Editing a minibinder against Spi-C

An arginine near the end of a helix is the most distinctive residue of this site on Spi-C, a transcription factor from Clupeocephala. It places a positive charge beside a nonpolar patch of phenylalanine, methionine and leucine.

The target sequence is: MFAGRKVRLFHFLFEMLEDPNMAHCVSWVPTDAGVFRFSSTNKDQVAALWGQRKGNKRPMTYQKMSRALRNYSRSGEIFKVKKKLTYQFSRDTLMSLRKCHRGSL

The starting 90-residue binder is: QQEQQEQRAWNRHFRRFRRAVRRARRRIRRQAQQAQQQGQQSPQQVQQQAQQRIQRAWRRHFRRFARAPGREWQQIQQQAAAGGEEEEQQ

In silico complex, binder last:
Amino acid sequence: MFAGRKVRLFHFLFEMLEDPNMAHCVSWVPTDAGVFRFSSTNKDQVAALWGQRKGNKRPMTYQKMSRALRNYSRSGEIFKVKKKLTYQFSRDTLMSLRKCHRGSL
Amino acid sequence: QQEQQEQRAWNRHFRRFRRAVRRARRRIRRQAQQAQQQGQQSPQQVQQQAQQRIQRAWRRHFRRFARAPGREWQQIQQQAAAGGEEEEQQ
């Protein structure tokens, strides 16, 4: 029944990060597990796709999407890292996303 | 500039993707409405199945969209590399 639930931003970001065709706009940073970074040039492409994914009628911007990312610091799924445009999935969230991506496919 | 060309090319490609998804959503919603009027399934089941179909359609169109931007983007990168060489010569 997960297919009937609203799409979560952290799940959408994981899908983008696992798609090699999207590497030009968002990518894993290999130094630490779960760390990822947006392209400064193409970050609004990710936001536009996210807005479309969730059904927004108006354009989504990186500024608006980043506000939603900051909310994850309160709930613990994603944390801001002290580098430009860089964030990190929590260990638990990353493990859960990897299981869903592989097993449930 | 090159950055603006890339953004315009991406915007055109994204608009095509948006339209494709919108058409698919409309079709799926019409079919769901017809199934509900025929009384074959409960309204909850019809909505649930329609949502699942919409999610699958989104993924199909997104996969096509993601593959295609690489080619158009690669053409822009190739033009930028050639333009950069011309800039260095001048």

Nothing here is measured: all structures and binding effects are computational predictions.

That arginine is the target's R53, and the patch comprises F12, M16, M22 and L49. The binder's first helix lays W10, F14, F17 and R18 along the target stretch from Q45 to Q52, while its second covers the patch with W58, F62 and F65. Edited positions always belong to the binder, and each mutant is compared with the template, meaning the best design so far.

The first mutant has Q to E at position 51, where the second-helix glutamine grazes target G4. Predicted affinity is about the same, so the template stays. The glutamate only brushes target R5, probably too loosely for the opposite charges to matter.

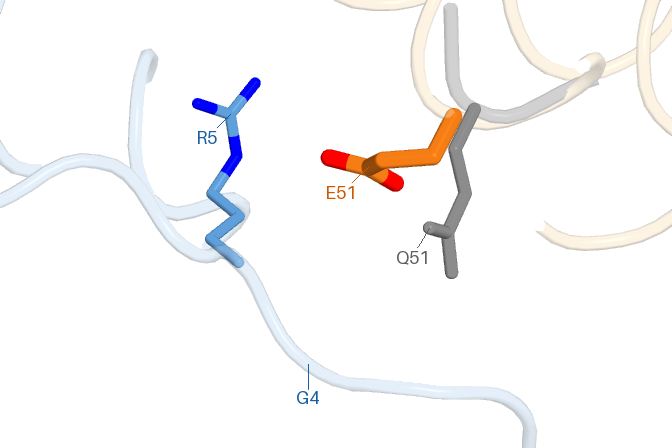
Q to E at position 51, with the old side chain gray, the new one orange, and target G4 and R5 blue. These views use one predicted model apiece and draw its polar contacts as dashes; the discussion ignores those that don't recur across predictions.

Next come R to L at position 18 and F to Y at position 62. The arginine rests on target Q52, and the phenylalanine on target M16, M22 and L49. The calculation strongly disfavors the pair, and it is dropped. No reliable bound arrangement emerges. Burying a hydroxyl among nonpolar side chains could be costly, but either edit may be responsible.

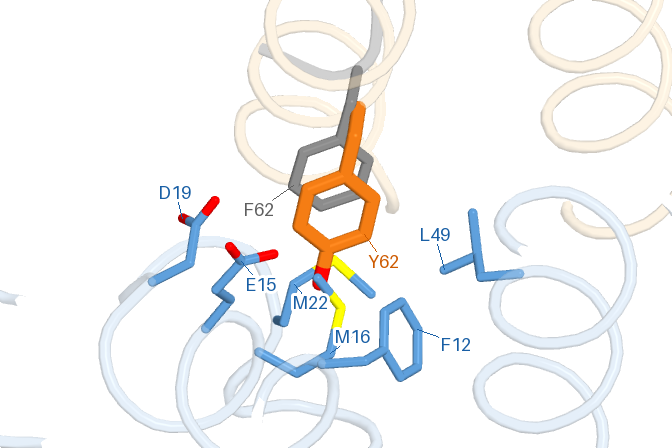
F to Y at position 62, overlaid on the earlier design's pose, with target M16, M22 and L49 among the residues shown.

F to A at position 14 is paired with R to Y at position 67. The phenylalanine lies against target A48, L49 and Q52, whereas the arginine just reaches target N21. Predicted affinity falls sharply, and neither edit is kept. The binder cannot be placed with confidence. Losing the ring's broad contact seems the likelier cause, though it is not tested alone.

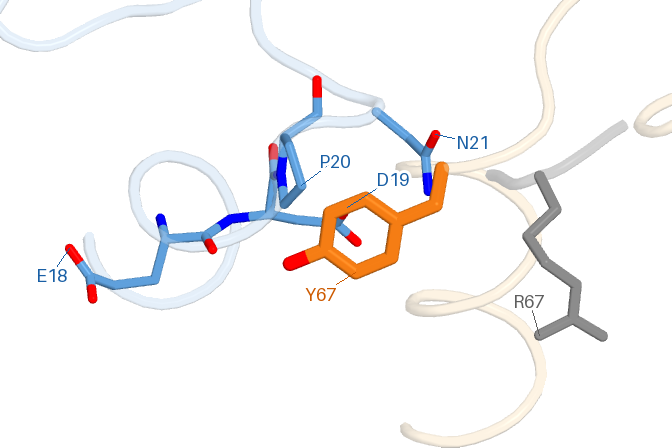
R to Y at position 67, overlaid on the earlier design's pose, near target E18, D19, P20 and N21.

Another mutant combines R to A at position 18, which leans on target Q52, with G to N at position 83, which has no lasting target contact. The modelled interaction gets stronger, and this becomes the template. The alanine lightly touches target Q52, and the asparagine stays off the interface. Binder F17 gains contact with target L49, and binder R25 hydrogen-bonds to the backbone of target R53. Removing a long side chain may let the first helix settle, although position 83 could also contribute.

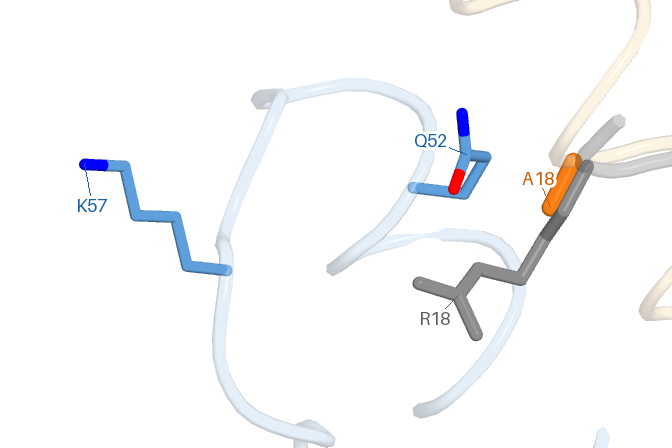
R to A at position 18, with target Q52 and K57.

Q to D at position 55 arrives with W to F at position 73. In the template, the glutamine skims target R5, V7 and R53, and the tryptophan has no regular partner on the target. Predicted affinity rises, and both edits carry forward. The aspartate forms a salt bridge with target R53, while the phenylalanine remains unengaged. A short polar side chain that can engage this arginine plausibly suits the spot, but the two edits are not separated.

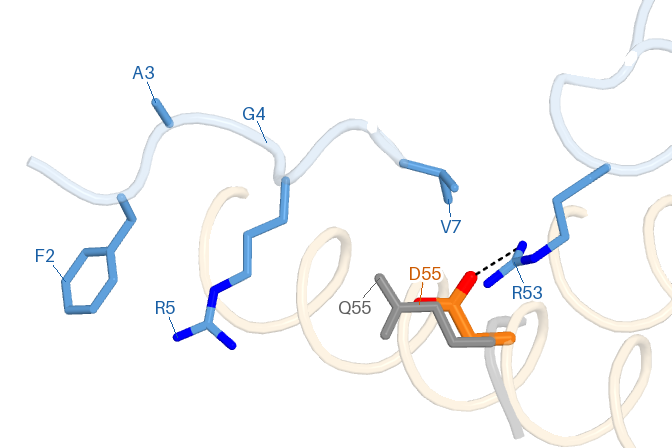
Q to D at position 55, with target residues including R5, V7 and R53.

Now take F to M at position 14 with Q to T at position 48. The ring covers target A48, L49 and Q52, and the glutamine makes no persistent contact. Together they are predicted to impair binding severely and are discarded. Methionine keeps target A48 and L49 but loses Q52, the threonine is unengaged, and the binder shifts. A flexible chain may be a poor substitute for a flat ring here.

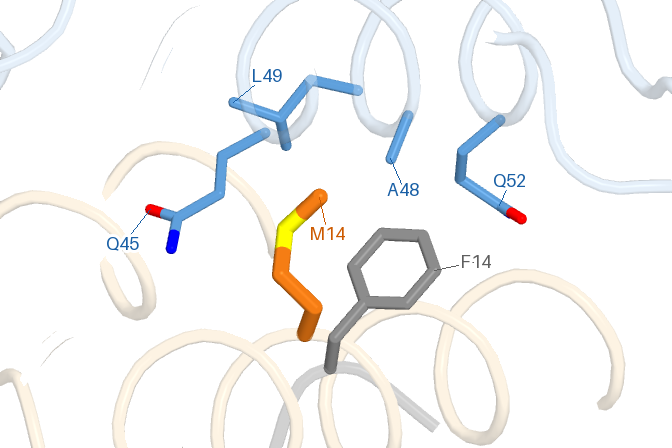
F to M at position 14, with target Q45, A48, L49 and Q52.

R to A at position 22 and D to A at position 55 replace, respectively, a glancing contact with target Q52 and the salt bridge to target R53. The modelled interaction gets weaker, so the template stands. Binder A22 loses touch with the target, and A55 only grazes target R53. The missing polar link is the likely cost, and new contacts from binder V21 and W58 to target Q52 do not make up the difference.

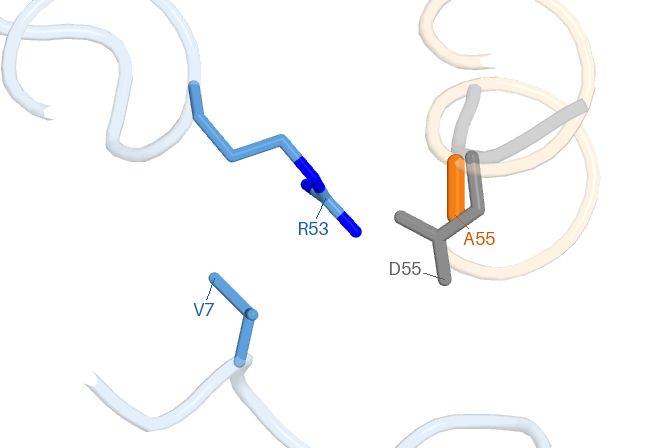
D to A at position 55, with target V7 and R53.

The following mutant carries W to Q at position 58 and R to S at position 67. The tryptophan sits against target F12, M16 and R53, and the arginine brushes target N21. Predicted affinity falls steeply, and the pair is set aside. There is no trustworthy pose to inspect, but glutamine probably cannot replace a large ring spanning the patch and the target's arginine.

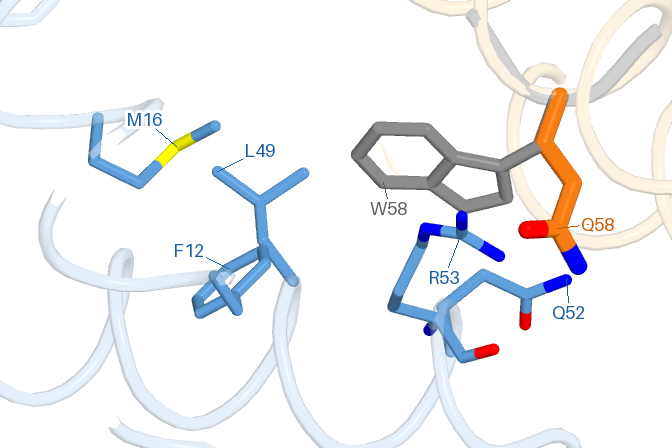
W to Q at position 58, overlaid on the earlier design's pose, with target F12, M16, L49, Q52 and R53.

A to Y at position 66 changes a second-helix residue in light contact with target N21. It is disfavored by the calculation and not kept. The tyrosine reaches target L49, but the binder moves and its F65 loses that same leucine. The ring seems to fit only by disturbing existing packing.

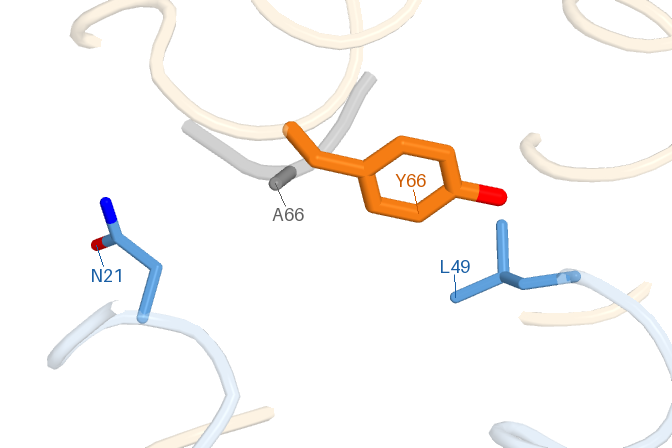
A to Y at position 66, with target N21 and L49.

R to G at position 25 comes with Q to N at position 48. The arginine skims target Q52, R53 and G55, while the glutamine has no stable contact. Predicted binding hardly changes, and the template is retained. The glycine is out of contact, the asparagine grazes target R5, and binder W58 gains a hydrogen bond to target Q52. The arginine's light contacts appear dispensable.

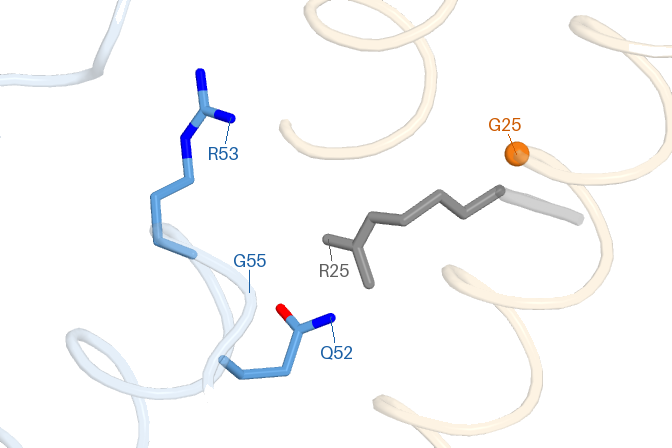
R to G at position 25, with target Q52, R53 and G55.

P to L at position 69 alters a second-helix residue with no consistent target contact. The edit is predicted to improve binding and joins the template. The leucine lightly meets target M22 and H24, and binder F73 now rests on that histidine. Binder W10 gains target L49 while losing its hydrogen bond to target Q45. Proline lacks the backbone hydrogen that helices use for bonding, so its removal may matter more than leucine's own contacts.

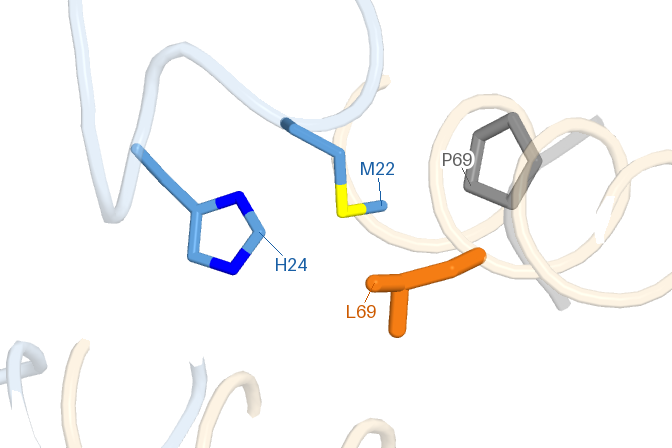
P to L at position 69, with the old binder overlaid on the new pose, beside target M22 and H24.

E to Q at position 3 removes a charge early in the first helix, where the glutamate just reaches target T41. The calculation is indifferent, leaving the template as it is. Glutamine makes the same faint contact, suggesting that charge matters little at this edge.

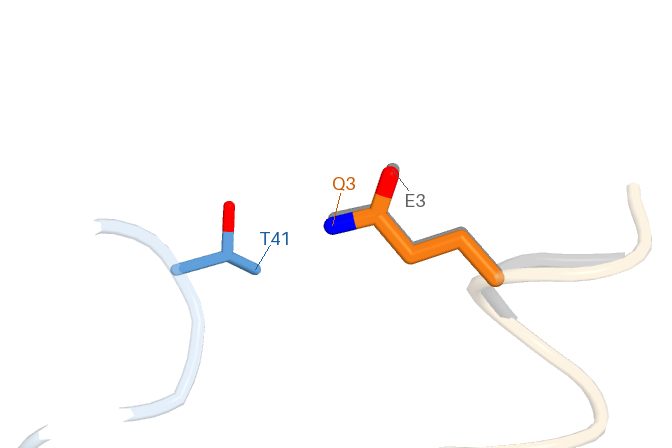
E to Q at position 3, with target T41.

A to Y at position 66 returns on the current template, where the alanine now sits snugly against target N21. The modelled interaction gets much weaker, and the alanine stays. Tyrosine also lies against target N21, binder W10 regains its hydrogen bond to target Q45, and the binder's own Q52 meets target A3. These contacts do not explain the loss, though crowding is possible.

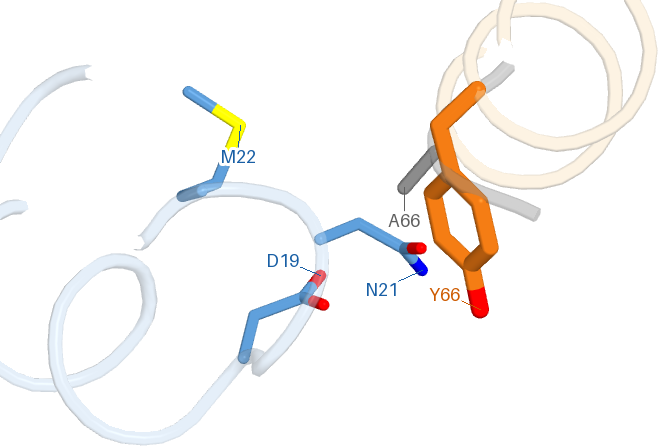
A to Y at position 66, with target D19, N21 and M22.

D to E at position 55 lengthens the salt-bridge partner of target R53, and A to F at position 66 enlarges the residue against target N21. This mutant is heavily disfavored by the calculation and goes no further. Its placement is uncertain. Given the tyrosine results, bulk at position 66 is the main suspect, so glutamate cannot be judged separately.

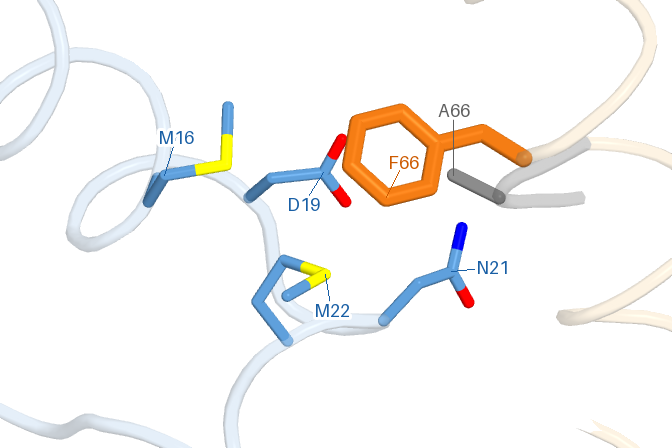
A to F at position 66, with target M16, D19, N21 and M22.

On its own, D to N at position 55 neutralizes the side chain paired with target R53. Predicted affinity holds roughly level, and the template keeps aspartate. Asparagine hydrogen-bonds to target R53 and to the backbone of target A3 and R5, while binder Q51 and Q52 settle against that same N-terminal stretch. These contacts can apparently stand in for the salt bridge.

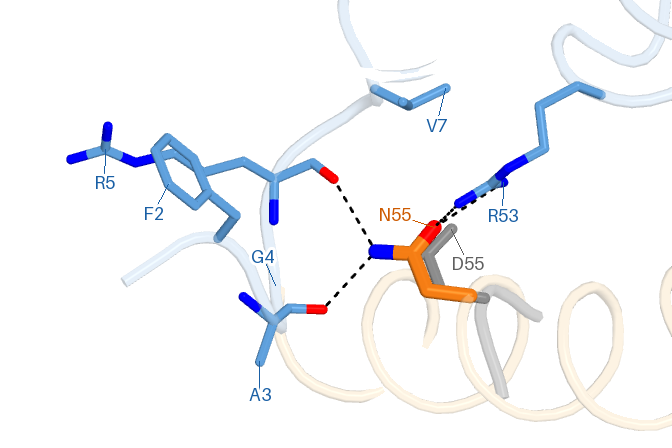
D to N at position 55, with target residues including A3, R5 and R53.

F to W at position 62 is combined with F to R at position 73. The first ring covers target M16, M22 and L49, and the second rests on target H24. The modelled interaction is about as strong as before, and neither edit is adopted. Both new residues keep those partners, and the tryptophan adds a hydrogen bond to target D19. Binder W58 trades target F12 for Q52, which may offset any gain.

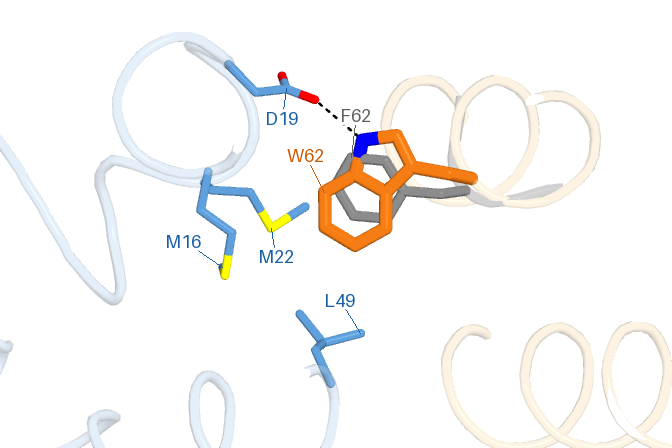
F to W at position 62, with target M16, D19, M22 and L49.

R to Y at position 25 accompanies L to Q at position 69. The arginine hydrogen-bonds to the backbone of target Q52 and R53, close to the latter's positive charge, and the leucine brushes target M22 and H24. Little changes in predicted affinity, so the template remains. Tyrosine keeps the backbone bond to target R53 and lies on target G55, while glutamine hydrogen-bonds to target H24 and the backbone of N21. Both positions seem to accept varied chemistry.

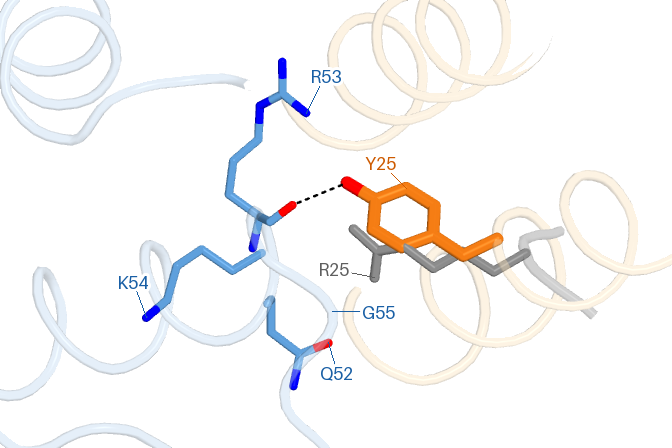
R to Y at position 25, with target Q52, R53, K54 and G55.

The best design overall is: QQEQQEQRAWNRHFRRFARAVRRARRRIRRQAQQAQQQGQQSPQQVQQQAQQRIDRAWRRHFRRFARALGREFQQIQQQAAANGEEEEQQ

It carries R to A at position 18, Q to D at position 55, P to L at position 69, W to F at position 73 and G to N at position 83. Its predicted binding is far stronger than the starting design's, and its interface is modelled with confidence.

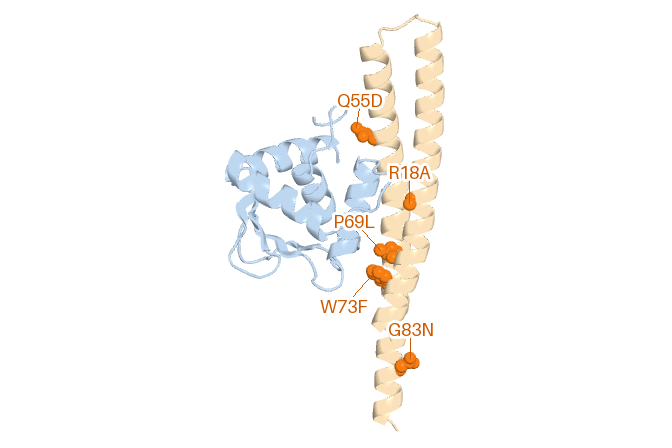
The whole final complex, with the target pale blue, the binder pale orange and the side chains that differ from the start as orange spheres.

Against this target, the predictions favor an aromatic binder face: W10, F14 and F17 along target Q45 to Q52, and W58, F62 and F65 over the nonpolar patch, with F73 on target H24. They favor a short polar residue, aspartate or asparagine, at position 55 to meet target R53, alanine at positions 18 and 66, and a helix-friendly residue in place of proline at 69. Binder positions 3, 25 and 51 look tolerant, and position 62 accepts tryptophan. The calculations argue against large rings at position 66 and, on the less certain evidence of paired edits, against removing the rings at 14 and 58, placing tyrosine at 62, or stripping the polar group from 55.